Client: The target is an HMA domain-containing protein from Chloroflexota, possibly just one domain of it: MNDPCKIKLVQRIISEEENHKKQHAYLSISGLNCPNCATRVRNALINSIGVTDAIIDHADGLGEVTFNPDLIRPANFVEIVSKAGGDGVHSYSAMLIE

My starting binder is a nanobody, numbered sequentially rather than by an antibody scheme: QVQLQESGGGLVQAGGSLRLSCAASGNTSSIASMGWYRQAPGKEREFVASILNVGYTRYADSVKGRFTISRDNAKNTVYLQMNSLKPEDTAVYYCAVAYRFISRDGRGADYWGQGTQVTVSS

Where does it sit?

Consultant: Across a face made mostly of strands, including the target's H24, Y26, D53, I55, D57, L62, E64 and T66, with loop residues D60, I97 and E98 alongside. The binder's CDR2 meets Y26, L62, I97 and E98, and its R58 forms salt bridges with D57 and D60. In CDR3, R100 pairs with the target's D53 and E64, F101 lies over I55 and L62, and R104 pairs with D60. All structures and outcomes here are computed, and none of these binders has been made or tested.

Client: How does Y56→F stack up against the starting design?

Consultant: Roughly level in predicted binding, so the starting design stays. Either ring at this CDR2 position rests against the target's L62 and I97, and the binder's V54 picks up a contact with target Y26. The tyrosine hydroxyl seems to contribute little.

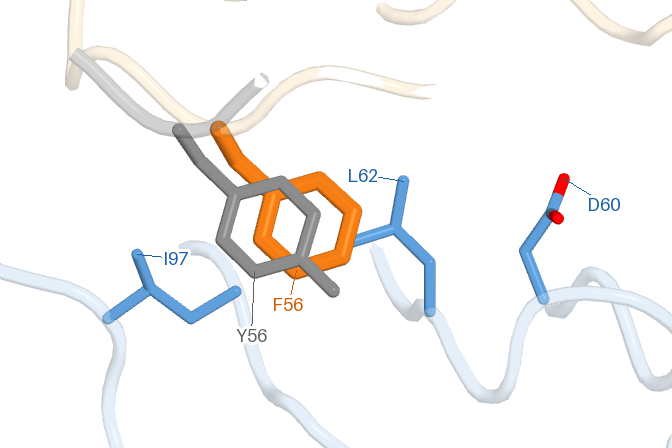
Y56→F with the old side chain in gray, the new one in orange, and target residues D60, L62 and I97 in blue. These views use one predicted model apiece and draw its polar contacts as dashes; the description keeps to bonds found in a majority of the models.

Client: Verdict on S103→R?

Consultant: Beneficial, by prediction, and it becomes the best design so far. This CDR3 serine has no steady contact with the target, and the arginine only grazes the target's I55. A positive charge may suit such an acidic face, but no new salt bridge appears to support that idea.

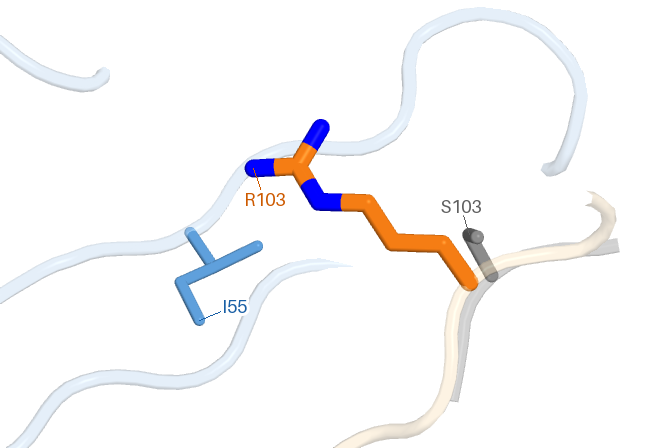
S103→R beside the target's I55.

Client: Tell me if adding A98→G compromises binding.

Consultant: It doesn't; it is predicted to strengthen it, so we carry it forward. Neither alanine nor glycine holds a contact with the target from this spot in CDR3. Elsewhere, the binder's R100 gains target I55 while its Y56 loses target L62. Glycine allows more backbone shapes, so the loop may settle differently, though that is an inference.

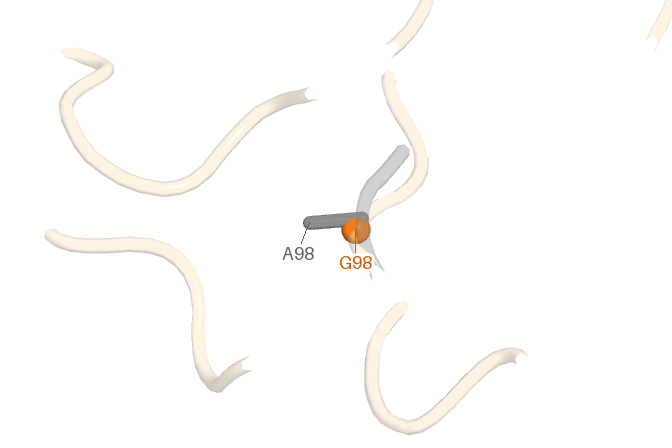
A98→G, with no target residue near enough to be drawn.

Client: Does V54→F gain or lose affinity?

Consultant: It loses predicted affinity against the best design so far, so valine stays. In CDR2, the valine leans on the target's Y26, while phenylalanine reaches I97 and E98 as well. The contacts don't explain the loss, but they show that touching more of the target need not help.

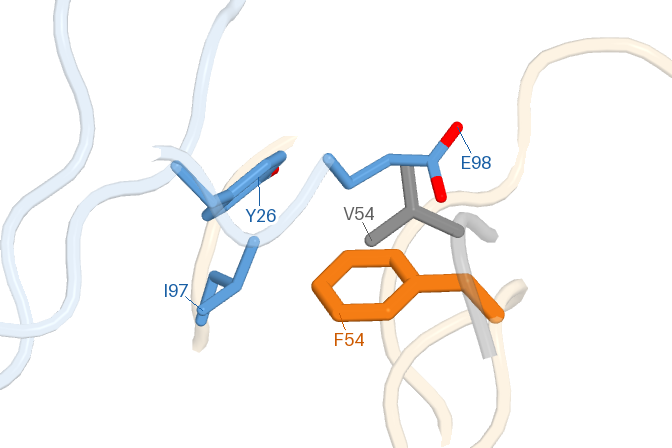
V54→F with the target's Y26, I97 and E98.

Client: Evaluate A32→R for me.

Consultant: Computed affinity decreases, and we leave the change out. This CDR1 alanine just brushes the target's Y26, whereas arginine extends to H24. A long, charged side chain may be awkward to fit here, even on an acidic target.

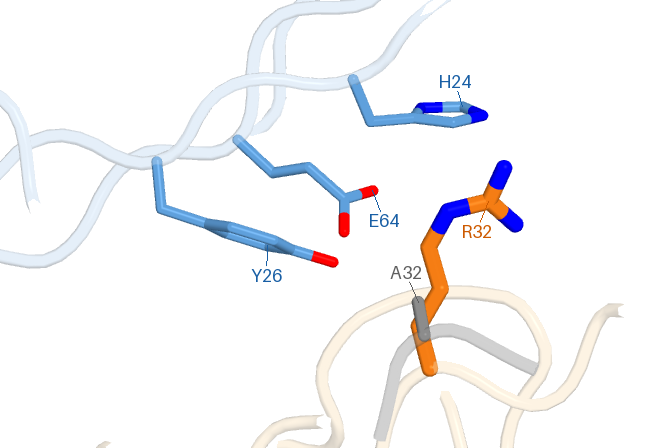
A32→R near the target's H24, Y26 and E64.

Client: Any binding benefit from F101→L?

Consultant: Yes, a predicted benefit, making this the best design so far. Leucine keeps this CDR3 position's contacts with the target's I55, L62 and E64, including the backbone hydrogen bond to E64, and trades D57 for G63. Around it, the binder's L52 and Y56 now reach target L62, and R103 reaches target D57. The smaller hydrophobic side chain probably covers the patch while letting its neighbors close in.

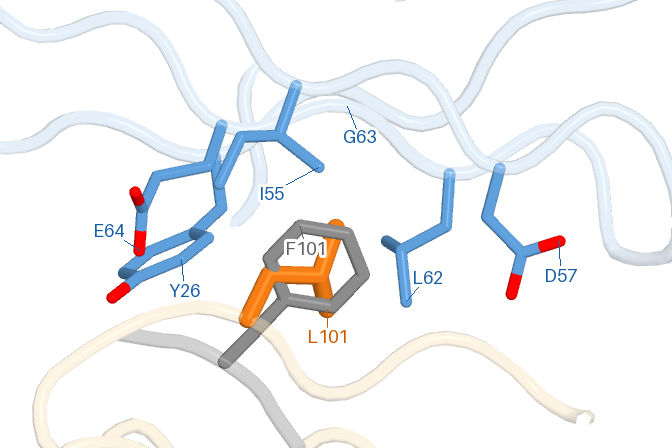
F101→L among the target's Y26, I55, D57, L62, G63 and E64.

Client: How does Y56→M compare with that design?

Consultant: Behind it in predicted binding, so tyrosine remains. Methionine still meets the target's L62 and I97, and the binder's V54 gains I97. However, L101 loses target G63, and R104 loses both a contact with target A59 and a backbone hydrogen bond to target D57. A flexible chain may brace the interface less well than a ring.

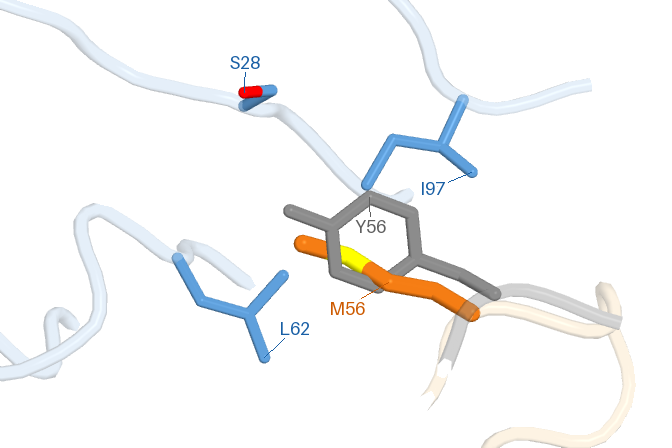
Y56→M with the target's S28, L62 and I97.

Client: What's the verdict on A32→G?

Consultant: Neutral in the prediction, and we keep alanine. Both residues only skim the target's Y26, so the methyl group appears to add little.

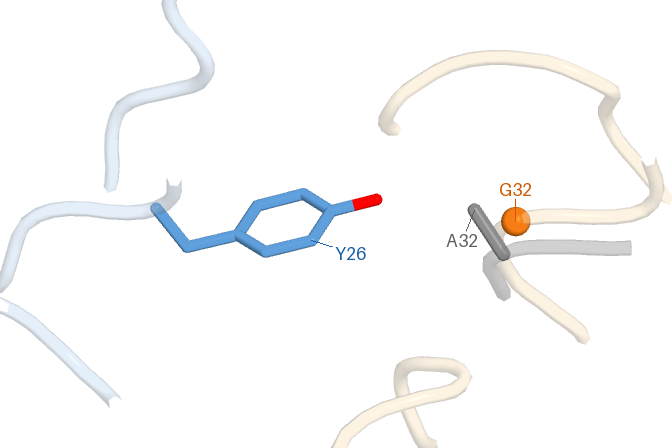
A32→G next to the target's Y26.

Client: Does L101→G compromise binding?

Consultant: Yes, predicted binding is severely compromised, and the change is dropped. Glycine keeps the backbone hydrogen bond to the target's E64 and adds one to Y26, but leucine's packing against I55, L62, G63 and E64 disappears. The binder's R103 and R104 also let go of target D57, and R104 of A59. Backbone bonds apparently cannot replace a side chain that fills this patch.

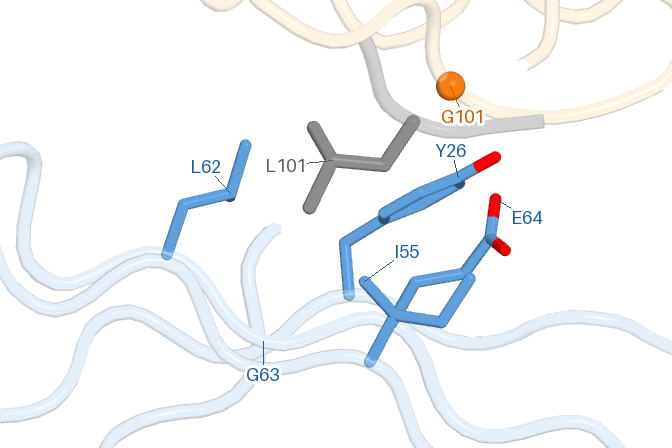
L101→G with the target's Y26, I55, L62, G63 and E64.

Client: Tell me whether L101→K gains or loses affinity.

Consultant: It loses a great deal of predicted affinity, so leucine stays. Lysine retains the target's I55, L62 and E64, with the backbone bond, and even forms a salt bridge with D57. Yet G63 is lost, and the binder's R103 and R104 give up the same contacts as with glycine. Placing a charge on this hydrophobic patch probably costs more than the bridge returns.

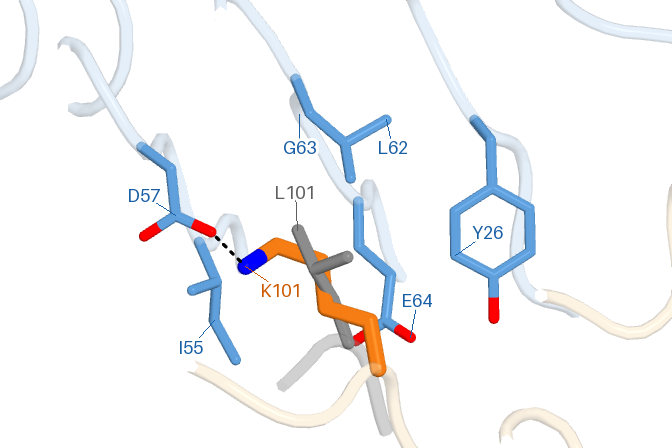
L101→K among the target's Y26, I55, D57, L62, G63 and E64.

Client: What is the effect of V54→S?

Consultant: Modelled affinity decreases, so it isn't kept. In the best design so far, valine makes only slight contact with the target's I97 and E98, and serine does the same. The losses lie elsewhere: the binder's Y56 leaves target L62, R58 loses its salt bridge to target D57, and R103 leaves D57 too. Valine may help hold CDR2 in shape in a way that small, polar serine cannot.

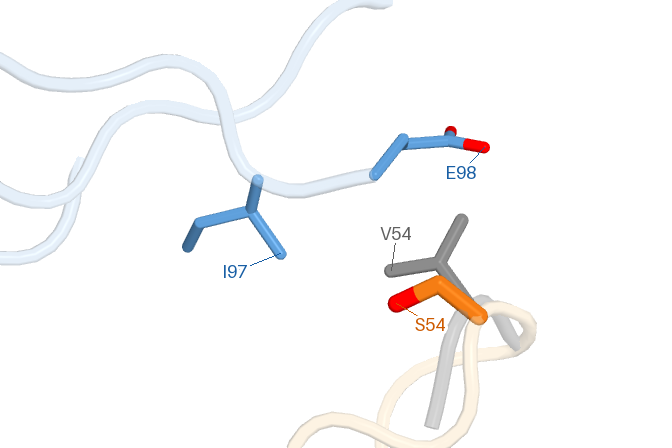
V54→S beside the target's I97 and E98.

Client: Is there any benefit from L52→N?

Consultant: None. It's a major predicted liability, and we keep leucine. That CDR2 leucine nestles against the target's Y26 and L62, while asparagine hardly reaches Y26 and misses L62. The binder's L101, R103 and R104 also lose target G63, D57 and A59, respectively. A polar amide is likely a poor partner for these largely nonpolar side chains.

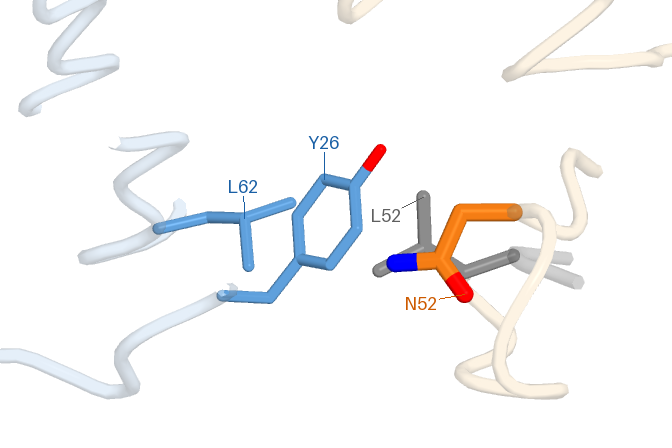
L52→N with the target's Y26 and L62.

Client: Where does A32→V stand against the best design so far?

Consultant: Behind it, according to the prediction, so alanine stays. Valine turns a faint touch on the target's Y26 into a firm contact, without benefit. Since glycine is tolerated while valine and arginine both fall back, I infer that this position has little spare room.

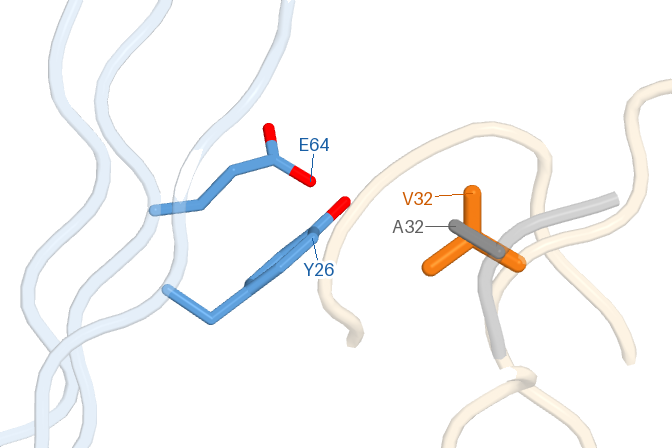
A32→V near the target's Y26 and E64.

Client: Your verdict on Y56→L?

Consultant: Detrimental to predicted binding, and not carried forward. Leucine keeps the target's L62 but loses I97, and the binder's L52 slips off target L62. With phenylalanine level earlier and methionine behind, this position seems to want an aromatic ring, beyond simple hydrophobicity.

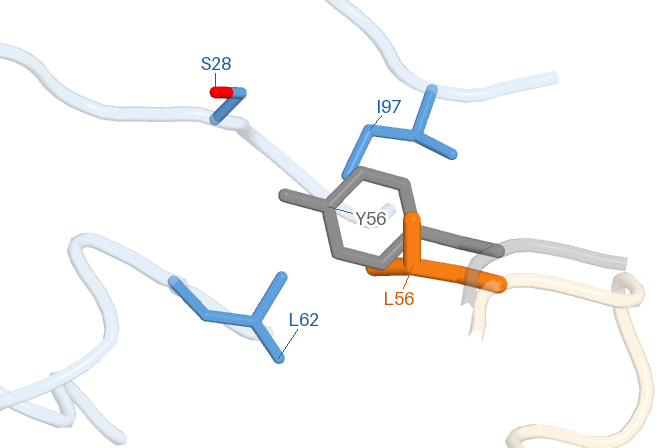
Y56→L with the target's S28, L62 and I97.

Client: Tell me if R104→I compromises binding.

Consultant: No, it strengthens predicted binding and gives us the best design so far. This CDR3 position keeps its backbone hydrogen bond to the target's D57 and its contact with A59. The salt bridge to target D60 gives way to packing against that residue, while the binder's R58 stops packing against D60 but still pairs with its charge. Arginine's bridge may be worth little with R58 already there, and compact isoleucine may fit this target loop better.

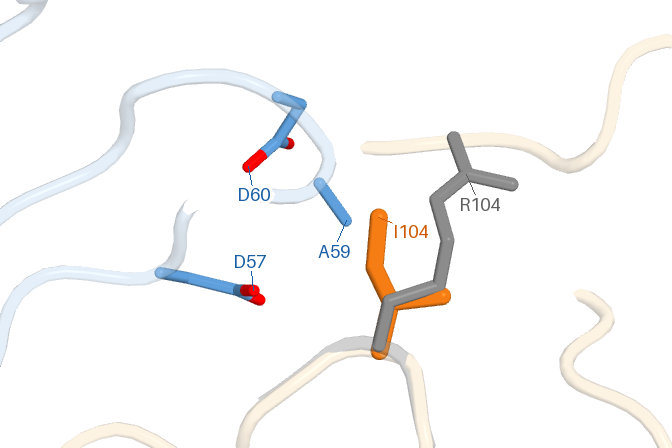
R104→I with the target's D57, A59 and D60.

Client: On this new design, does V54→F gain or lose affinity?

Consultant: Neither; predicted affinity is about unchanged, so valine stays. Phenylalanine again adds the target's I97 and E98 to valine's contact with Y26. The binder's R103 gains target I55, while L52 loses target L62. The earlier penalty is absent, which suggests that the cost of a change depends on the residues around it.

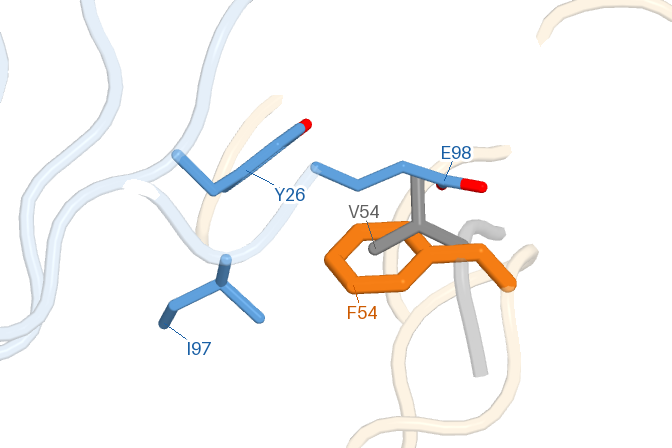
V54→F on the later design, with the target's Y26, I97 and E98.

Client: Evaluate the effect of R58→K.

Consultant: Predicted affinity decreases sharply, and arginine is kept. From CDR2, it forms salt bridges with the target's D57 and D60 and lies against L62. Lysine loses both bridges and L62, managing only to touch D60 and hydrogen-bond to its backbone. The binder's V54 also loses target Y26. The charge is the same, so arginine's reach and broad, flat guanidinium group are probably what let it span the two aspartates.

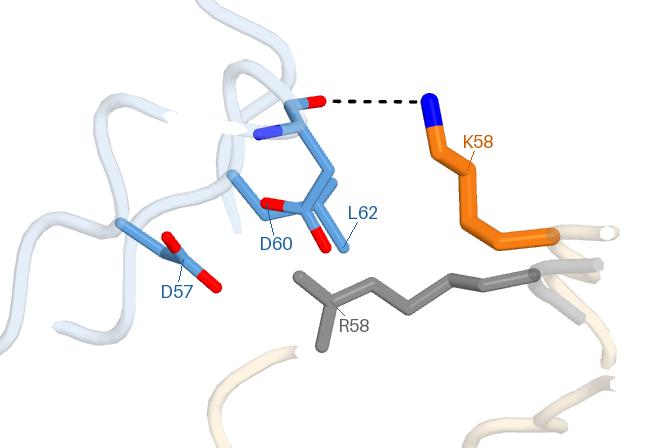
R58→K with the target's D57, D60 and L62.

Client: Which design is best overall?

Consultant: The one carrying A98→G + F101→L + S103→R + R104→I, all in CDR3. It is predicted to bind far better than the start, and its modelled interface is a confident one.

Its sequence is: QVQLQESGGGLVQAGGSLRLSCAASGNTSSIASMGWYRQAPGKEREFVASILNVGYTRYADSVKGRFTISRDNAKNTVYLQMNSLKPEDTAVYYCAVGYRLIRIDGRGADYWGQGTQVTVSS

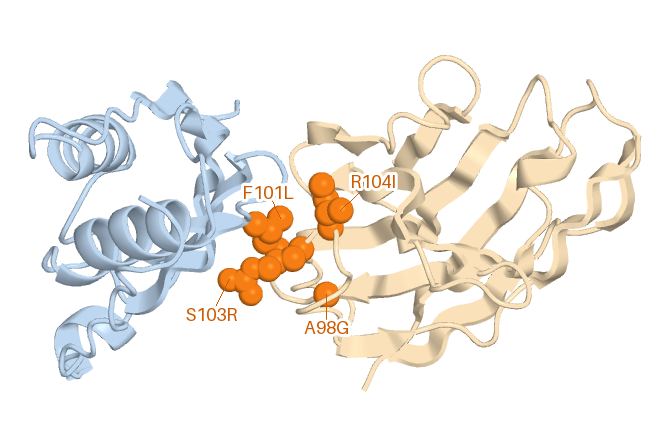
The final complex, with the target in pale blue, the binder in pale orange and the side chains that differ from the start as orange spheres.

Client: So what does this target want from a binder?

Consultant: The predictions favor hydrophobic cover for the target's Y26, I55 and L62, with arginines at the acidic residues around them. The binder positions that matter most are L101 over I55 and L62, L52 against Y26 and L62, and R58 spanning D57 and D60. The binder's R100 pairs with target D53 and E64 and hydrogen-bonds to T66, though no design varies it.

They also favor an aromatic ring at binder position 56, isoleucine at 104 against the target's A59 and D60, arginine at 103 and glycine at 98. Position 32 does best small, and valine is sufficient at 54.

They argue against glycine or lysine at 101, asparagine at 52, serine at 54, methionine or leucine at 56, bulk at 32 and lysine at 58. On this acidic face, an extra salt bridge or contact is no guarantee of better predicted binding; the side chain's fit appears to count for more.